# Minibinder variants against a bacterial 4Fe-4S ferredoxin-type domain-containing protein

Target sequence: MSEFLKNGVLTIEDFEVPPEARRKMGRVIMIECVQKIPCNPCSEVCPQGAITIEGDITNIPRVDFDKCNGCSICIANCPGLAIFAVDESLGDEIAEVGLPYEFMPLPEKGEHVELINRAGEVVGTGKVKRIMKPKSFDKTAVVYLEVPKKLSLDVRFFKRKN

Starting binder: PSRRRRMLERYLRQLRRAQNPVRMRSFSSRRHRRMFERMLAETTDPEDRRLLREILAMMRRHRRELQRLA

The two are predicted to dock like this:
């Protein structure tokens, strides 16, 4: 039984994880949606057709990781803030993680942050690499972090030091 | 209970169980808040309205907590 059903904490075992071979080729997205409400912006906005919802519109989306090009449009458009990017192609020490962010002020490139996992625990430090700013108020900024490569699938939030 | 009622009850249950910033983020986004605000404006059923008000109040509390981390 998943940790989510027992204690409300999500674990990597609850989701479809992009294969290592794909993560090593470049940025790819991972969906961790648990809402089970009628919702489809992720599938609607994907220009590659990589995200589908099979059957009932309340079902968890599926991702074709080979069709995904890592553009992160789905991250910015997910109303549940439940889509993340990972890129493990950047060498042996550092990975990139993309996270949705709805607070102001936006972090700055080069800012150091505390990395937080799905359980809400501080697991390390990372650095803001770049920010994809939203085109409209009803879209969400995407913050890309440089993180230790071993944490690439674990970082899901960050705490600012300011 | 209707499909909407069950969805509202499920969402409220998830809000009550959200005790870390990752879970709080998933259930307190601006777009979800606006969605529930629109539902409340359009819904006449008193129990659905009560659930929506409780959802929105809890989302406000969670957002304040997340803002402290930002």
């Amino acid at each position: 039984m998943s940790e989510f059903l027992k204690n409300g904490v999500l674990t990597i075992e609850d989701f479809e994880v992009p294969p290592e071979a794909r993560r090593k080729m470049g940025r790819v997205i991972m969906i961790e949606c648990v809402q089970k409400i009628p919702c489809n912006p992720c599938s609607e906005v994907c220009p590659q057709g990589a995200i589908t919802i099979e059957g009932d519109i309340t079902n968890i989306p599926r991702v074709d990781f080979d069709k995904c090009n890592g553009c992160s449009i789905c991250i910015a458009n997910c109303p549940g803030l439940a889509i993340f990017a990972v890129d493990e192609s950047l060498g042996d020490e550092i990975a990139e993680v993309g996270l949705p962010y709805e607070f102001m002020p936006l972090p700055e490139k080069g800012e150091h942050v505390e990395l937080i996992n799905r359980a809400g625990e501080v697991v390390g430090t990372g650095k803001v690499k770049r920010i994809m700013k939203p085109k409209s108020f009803d879209k969400t900024a995407v913050v890309y972090l440089e993180v230790p490569k071993k944490l690439s699938l674990d970082v899901r939030f960050f705490k600012r030091k300011n | 209970p209707s499909r909407r009622r069950r969805m509202l009850e499920r969402y409220l249950r998830q809000l009550r169980r959200a005790q870390n910033p990752v879970r709080m983020r998933s259930f307190s986004s601006r777009r979800h808040r606006r969605m529930f605000e629109r539902m409340l404006a359009e819904t006449t059923d008193p129990e659905d309205r009560r659930l929506l008000r409780e959802i929105l109040a809890m989302m406000r509390r969670h957002r304040r907590e997340l803002q402290r981390l930002a």

All structures and binding effects described here were predicted, not measured.

## R23W and F27E

In the starting design, which served as the first reference, binder R23 lay against target F4 and G8 and hydrogen-bonded to the G8 backbone. F27, also on binder helix 2, rested on target V34 and Q35. The R23W and F27E variant scored far below the reference. It could not be placed reliably on the target. Either tryptophan's bulk or a charge beside the target's valine may have been responsible.

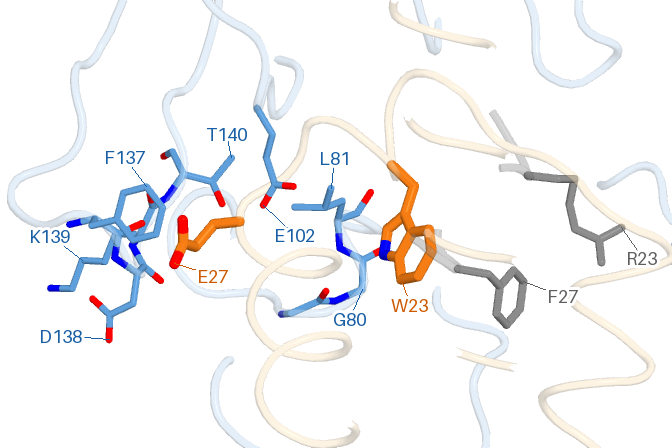
R23W and F27E laid onto the reference pose, with old side chains in gray, new ones in orange and target residues, including P79, L81 and F137, in blue. Dashes in these pictures mark polar contacts in a single prediction; only those that persist from model to model count as bonds in the text.

## F27M and L66I

F27M replaced the ring lying on target V34 and Q35, while L66I altered a helix 4 residue touching target F103 and F157. The variant scored level with the reference and was not kept. Binder M27 only grazed target Q35, and I66 retained target F103 alone. Both positions seemed to tolerate a change of shape when the side chain stayed hydrophobic.

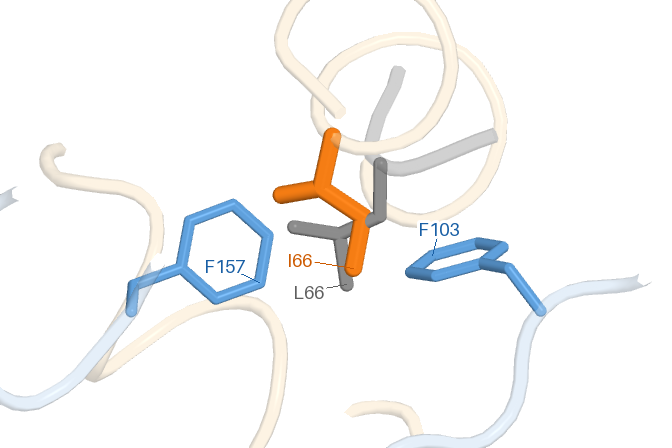
Binder mutation L66I beside target F103 and F157.

## Q14R and Q67S

Q14R changed a helix 1 residue that just brushed target F4, and Q67S shortened a helix 4 residue resting on target F103. The pair was computed to be neutral, so the reference stood. Both new side chains kept their predecessors' contacts, which suggested that neither contact depended on glutamine's amide.

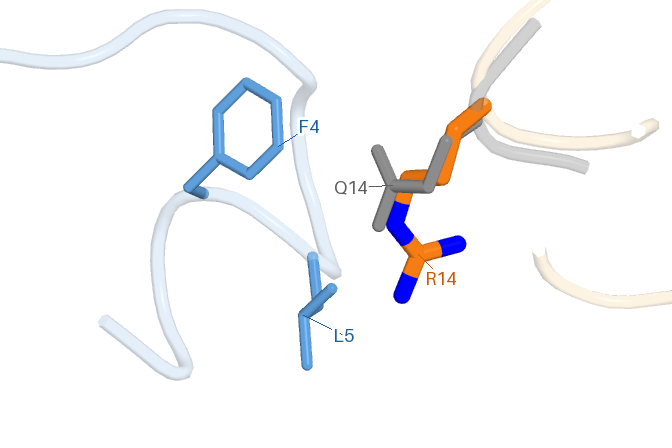
Binder mutation Q14R near target F4 and L5.

## N20W and R30Y

Binder loop residue N20 hydrogen-bonded to the backbone of target R118 and touched A119 and G120. On binder helix 3, R30 bonded to the backbones of target E102, F137 and K139. Introducing N20W and R30Y gave a predicted loss.

Binder W20 spread over target I116, A119, G120 and F157, and binder Y30 leaned on target K139, but the old side-chain hydrogen bonds were gone. The pose shifted, and binder V22 left target R118 and R156. The aromatic packing apparently did not make up for these losses.

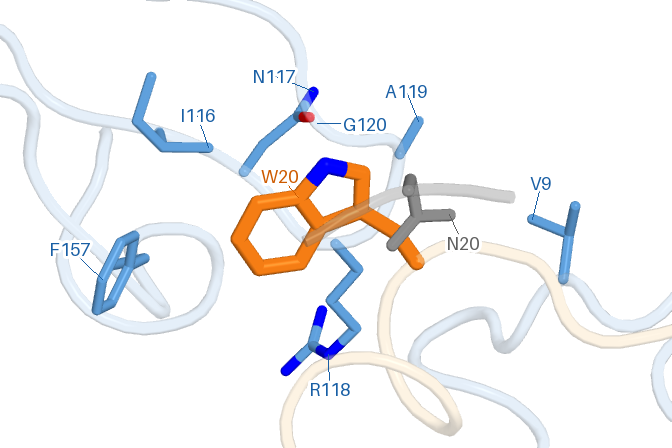
Binder mutation N20W among target I116, R118, A119, G120 and F157.

## S26Q, R30Q and R34N

Binder S26, on helix 2, bonded through its backbone to target Q35. Binder R30 held its hydrogen bonds to the target backbone and, like binder R34, lay against target F137. Together, S26Q, R30Q and R34N were computed to be unfavorable.

The new Q26 reached the backbones of target E32 and V34 and touched A82. However, binder Q30 kept only its main-chain bond to target E102, and N34 had no lasting contact. Removing the arginines may have cost more than Q26 supplied.

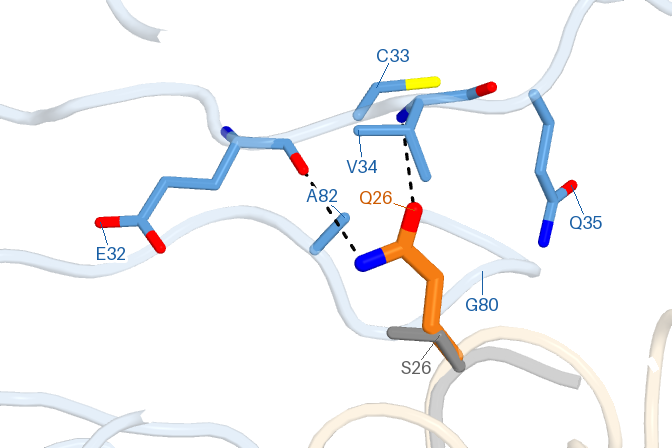
Binder mutation S26Q with target E32, V34, Q35 and A82.

## N20E and F27H

N20E replaced the amide bonded to the backbone of target R118, and F27H replaced the ring on target V34 and Q35. The result was a large predicted loss, with no dependable binding pose. Glutamate cannot donate a hydrogen bond as asparagine does, and histidine is more polar than phenylalanine, so either mutation could have contributed.

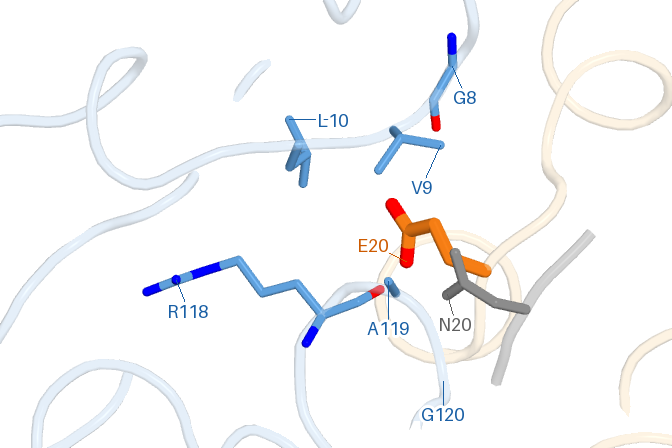
Binder mutation N20E near target G8, R118, A119 and G120.

## F27Q and L69D

Binder F27 covered target V34 and Q35, and L69, at the end of helix 4, contacted target F157 and K159. With F27Q and L69D, the variant scored far below the reference. No convincing complex emerged. A plausible cause was that two separate hydrophobic contacts had turned polar at once.

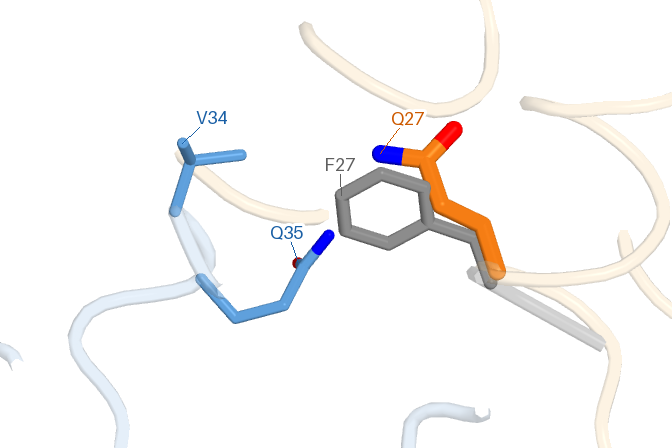
Binder mutation F27Q beside target V34 and Q35.

## R31K and R34L

On binder helix 3, R31 hydrogen-bonded to target T140 and to the backbones of A76, N77, C78 and D138, while binder R34 rested on target F137. The R31K and R34L variant scored above the reference and replaced it.

Binder K31 kept the bonds to target N77 and D138 and still lay against P79, whereas L34 made no consistent contact. This thinner network did not explain the gain. Lysine did preserve a positive charge suited to backbone carbonyls, but neither mutation was tested alone.

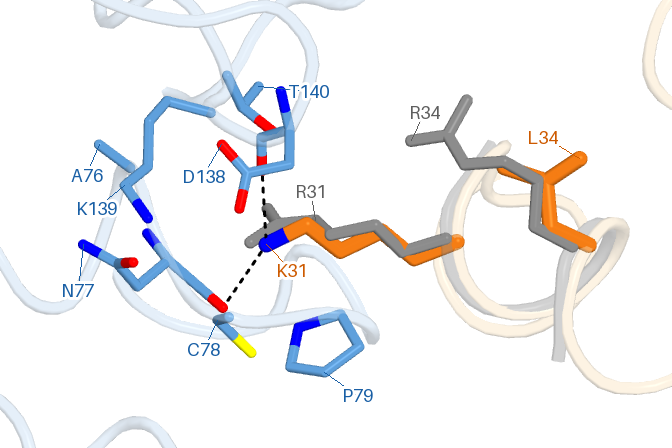
Binder mutations R31K and R34L with target N77, P79, D138 and T140.

## R17A and R23M

R17A removed a helix 1 arginine bonded to the backbone of target F4, and R23M removed one bonded to the backbone of target G8. The prediction was essentially unchanged, and the variant was set aside. Binder A17 touched target L5 and made a main-chain bond with G8, while binder M23 settled against target F4 and L10. Nonpolar contacts seemed roughly to balance the lost arginine bonds.

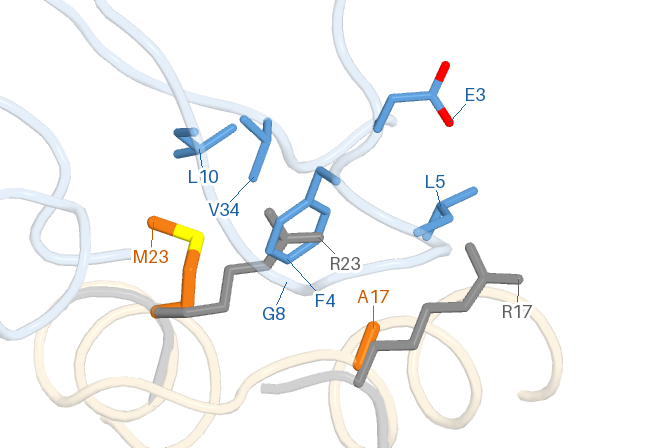
Binder mutations R17A and R23M near target F4, L5, G8 and L10.

## R17A and S26Q

Binder R17 bonded to the backbone of target F4, and S26 used its own backbone to bond to target Q35. Combining R17A with S26Q was computed to be strongly unfavorable.

Here A17 scarcely reached target G8, while Q26 added a bond to the backbone of target E32 and a contact with A82. On the far side, binder L69 lost a main-chain bond with target R160, and binder A70 left target Y101. These modest changes did not account for so large a loss.

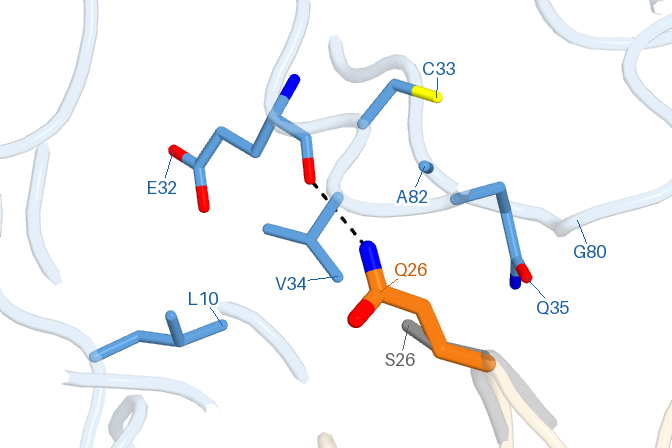
Binder mutation S26Q among target E32, Q35, G80 and A82.

## R10Y, N20D and L66H

Binder R10 and N20 hydrogen-bonded to the backbones of target K36 and R118, respectively, and binder L66 sat against target F103 and F157. R10Y, N20D and L66H together brought a large predicted loss. The pose was too uncertain to assign contacts. Aspartate, like glutamate earlier, removed a hydrogen-bond donor at binder position 20, though the other mutations could have mattered as much.

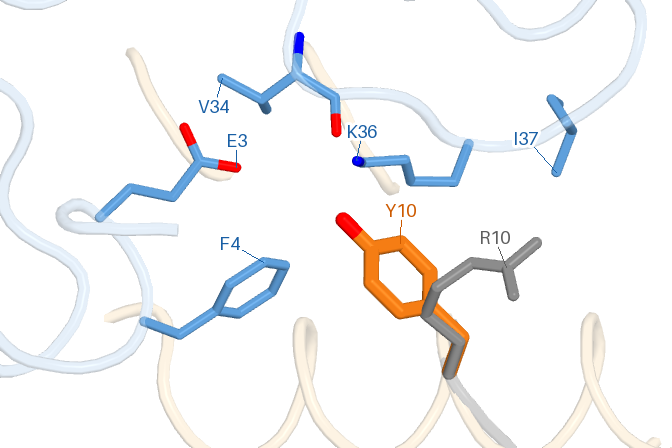
Binder mutation R10Y laid onto the reference pose, near target V34, K36 and I37.

## M7I, V22E and S26E

Binder M7 touched target I37, V22 lay against target R118 and R156, and S26 bonded to target Q35. The variant carrying M7I, V22E and S26E scored far below the reference. It had no well-defined position on the target. Despite the nearby target arginines, the glutamates may have been too enclosed to stay hydrated, and E26 would probably have faced backbone carbonyls that repel a negative charge.

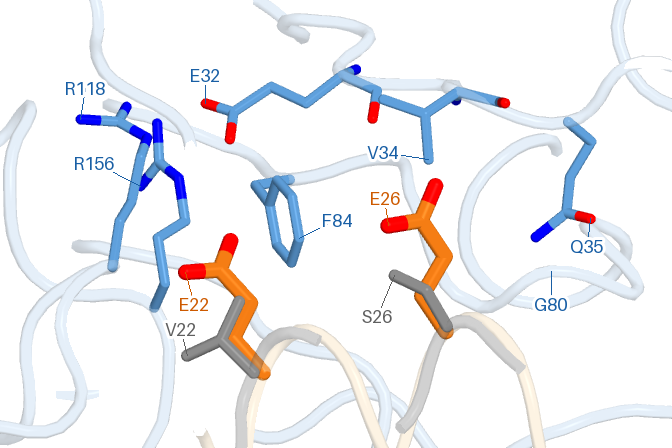
Binder mutations V22E and S26E laid onto the reference pose, with target E32, V34, R118 and R156.

## Q19K and S26Q

Q19K changed a binder loop residue with no regular target partner, and S26Q again lengthened the serine bonded to target Q35. This gave a predicted loss. K19 found no partner either, and Q26 kept only the existing main-chain bond. Fitting in a larger polar side chain without new hydrogen bonds may have been costly, although an effect of the lysine could not be excluded.

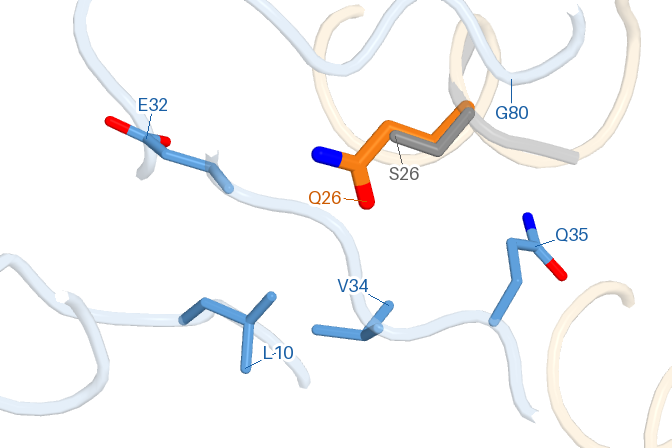
Binder mutation S26Q near target E32, V34 and Q35.

## Q14A, R17A and R23M

Binder Q14 rested on target F4, while binder R17 and R23 bonded to the backbones of target F4 and G8. Q14A, R17A and R23M were computed to be favorable, and all three entered the reference.

A14 lightly brushed target F4 and L5, A17 touched target L5, and M23 covered target F4, G8 and L10. Binder R10 and N20 gained bonds to the backbones of target V34 and G8, respectively. Because R17A with R23M had been neutral on the same reference, Q14A made the difference in this setting, perhaps by letting helix 1 sit more snugly.

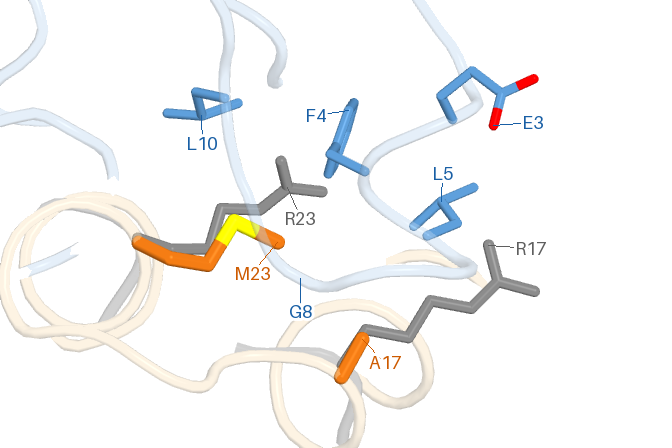
Binder mutations R17A and R23M with target F4, L5, G8 and L10.

## S26Q and L34R

S26Q, at the serine bonded to target Q35, was paired with L34R, which restored arginine where leucine had no stable contact. The variant scored on a par with the reference and was not adopted.

Binder Q26 bonded to the backbones of target E32 and V34 and nestled against C33, Q35 and A82, while binder R34 stayed unengaged. Losses elsewhere, including binder F27's contact with target F4 and binder R30's bond to target E102, may have offset the additions.

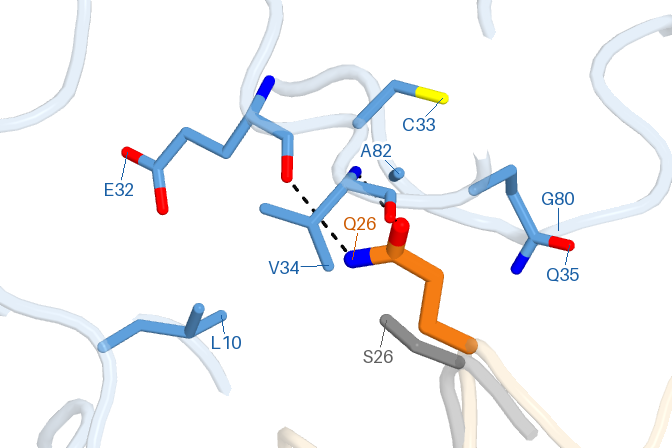
Binder mutation S26Q beside target E32, C33, V34, Q35 and A82.

## S26Q and R33I

Binder S26 still bonded to target Q35, whereas R33, on helix 3, had no persistent target contact. S26Q with R33I produced a predicted gain, and this variant became the reference.

Q26 made the same contacts as in the preceding variant and added a side-chain hydrogen bond to target Q35. I33 remained unengaged, while binder Y11 met target I37 and binder R3 bonded to target T58. A more fully paired amide may have helped, but S26Q was never tested alone, and R33I may have acted indirectly.

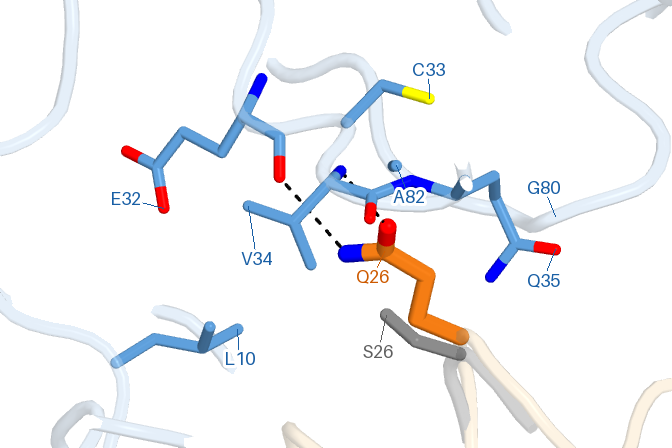
Binder mutation S26Q with target E32, C33, V34, Q35 and A82.

## M23T and R63E

Binder M23 lay on target F4 and G8, and R63, on helix 4, formed a salt bridge with target E102 and touched F103. The M23T and R63E variant scored below the reference.

T23 still reached target F4 and also L10, but E63 lost steady contact, probably because it now shared the charge of target E102. Binder N20 and R25 also lost their bonds to the backbones of target G8 and R156, so the charge reversal may not have been the only cause.

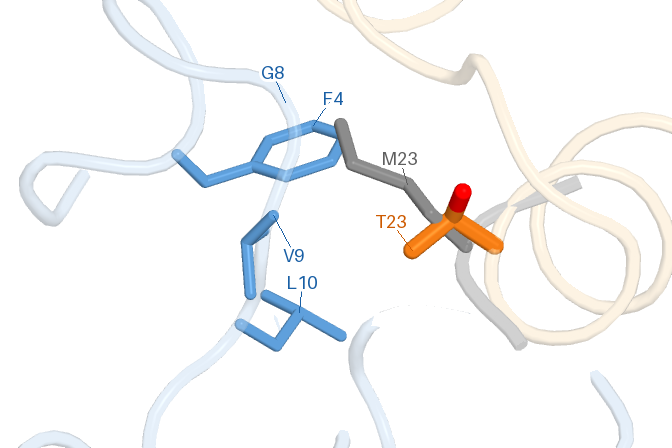
Binder mutation M23T near target F4, G8 and L10.

## The best design: Q14A, R17A, R23M, S26Q, R31K, R33I and R34L

The variant that added S26Q and R33I was the best overall. It scored far above the starting design, and its interface was predicted with confidence.

Final binder: PSRRRRMLERYLRALRAAQNPVMMRQFSSRKHILMFERMLAETTDPEDRRLLREILAMMRRHRRELQRLA

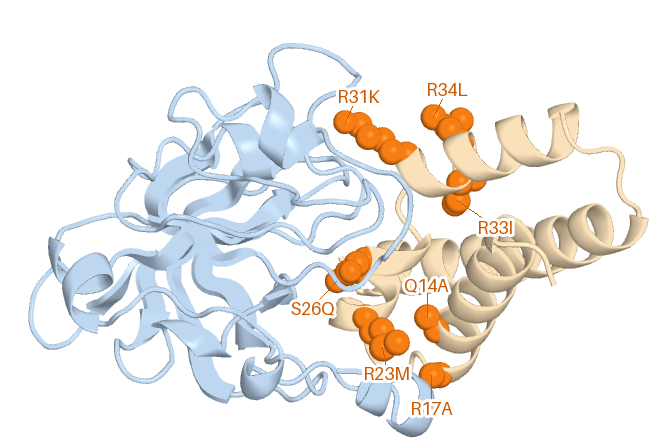
The final complex, with the target in pale blue, the binder in pale orange and side chains that differ from the start as orange spheres.

## What the predictions favored

The predictions favored alanines at binder positions 14 and 17, together with methionine at 23, against the target's F4, L5 and G8. They retained hydrophobic side chains at binder 27, on target V34 and Q35, and at binder 66, on target F103 and F157.

Much of the remaining interface paired binder hydrogen-bond donors with the target's backbone: N20 with G8 and R118, R25 with R156, S29 with P79, R30 with F137, and K31 with D138. Binder Q26 joined this pattern at target E32 and V34, but variants containing it ranged from a large predicted loss to a gain. Binder R3 and R63 supplied positive charges opposite target D56 and E102.

The predictions disfavored variants with acidic residues at binder positions 20, 22, 26, 27, 63 or 69, polar replacements at 27 or 66, or substitutions for N20 or R30. Each of these came with other mutations, so they marked patterns to avoid rather than isolated effects.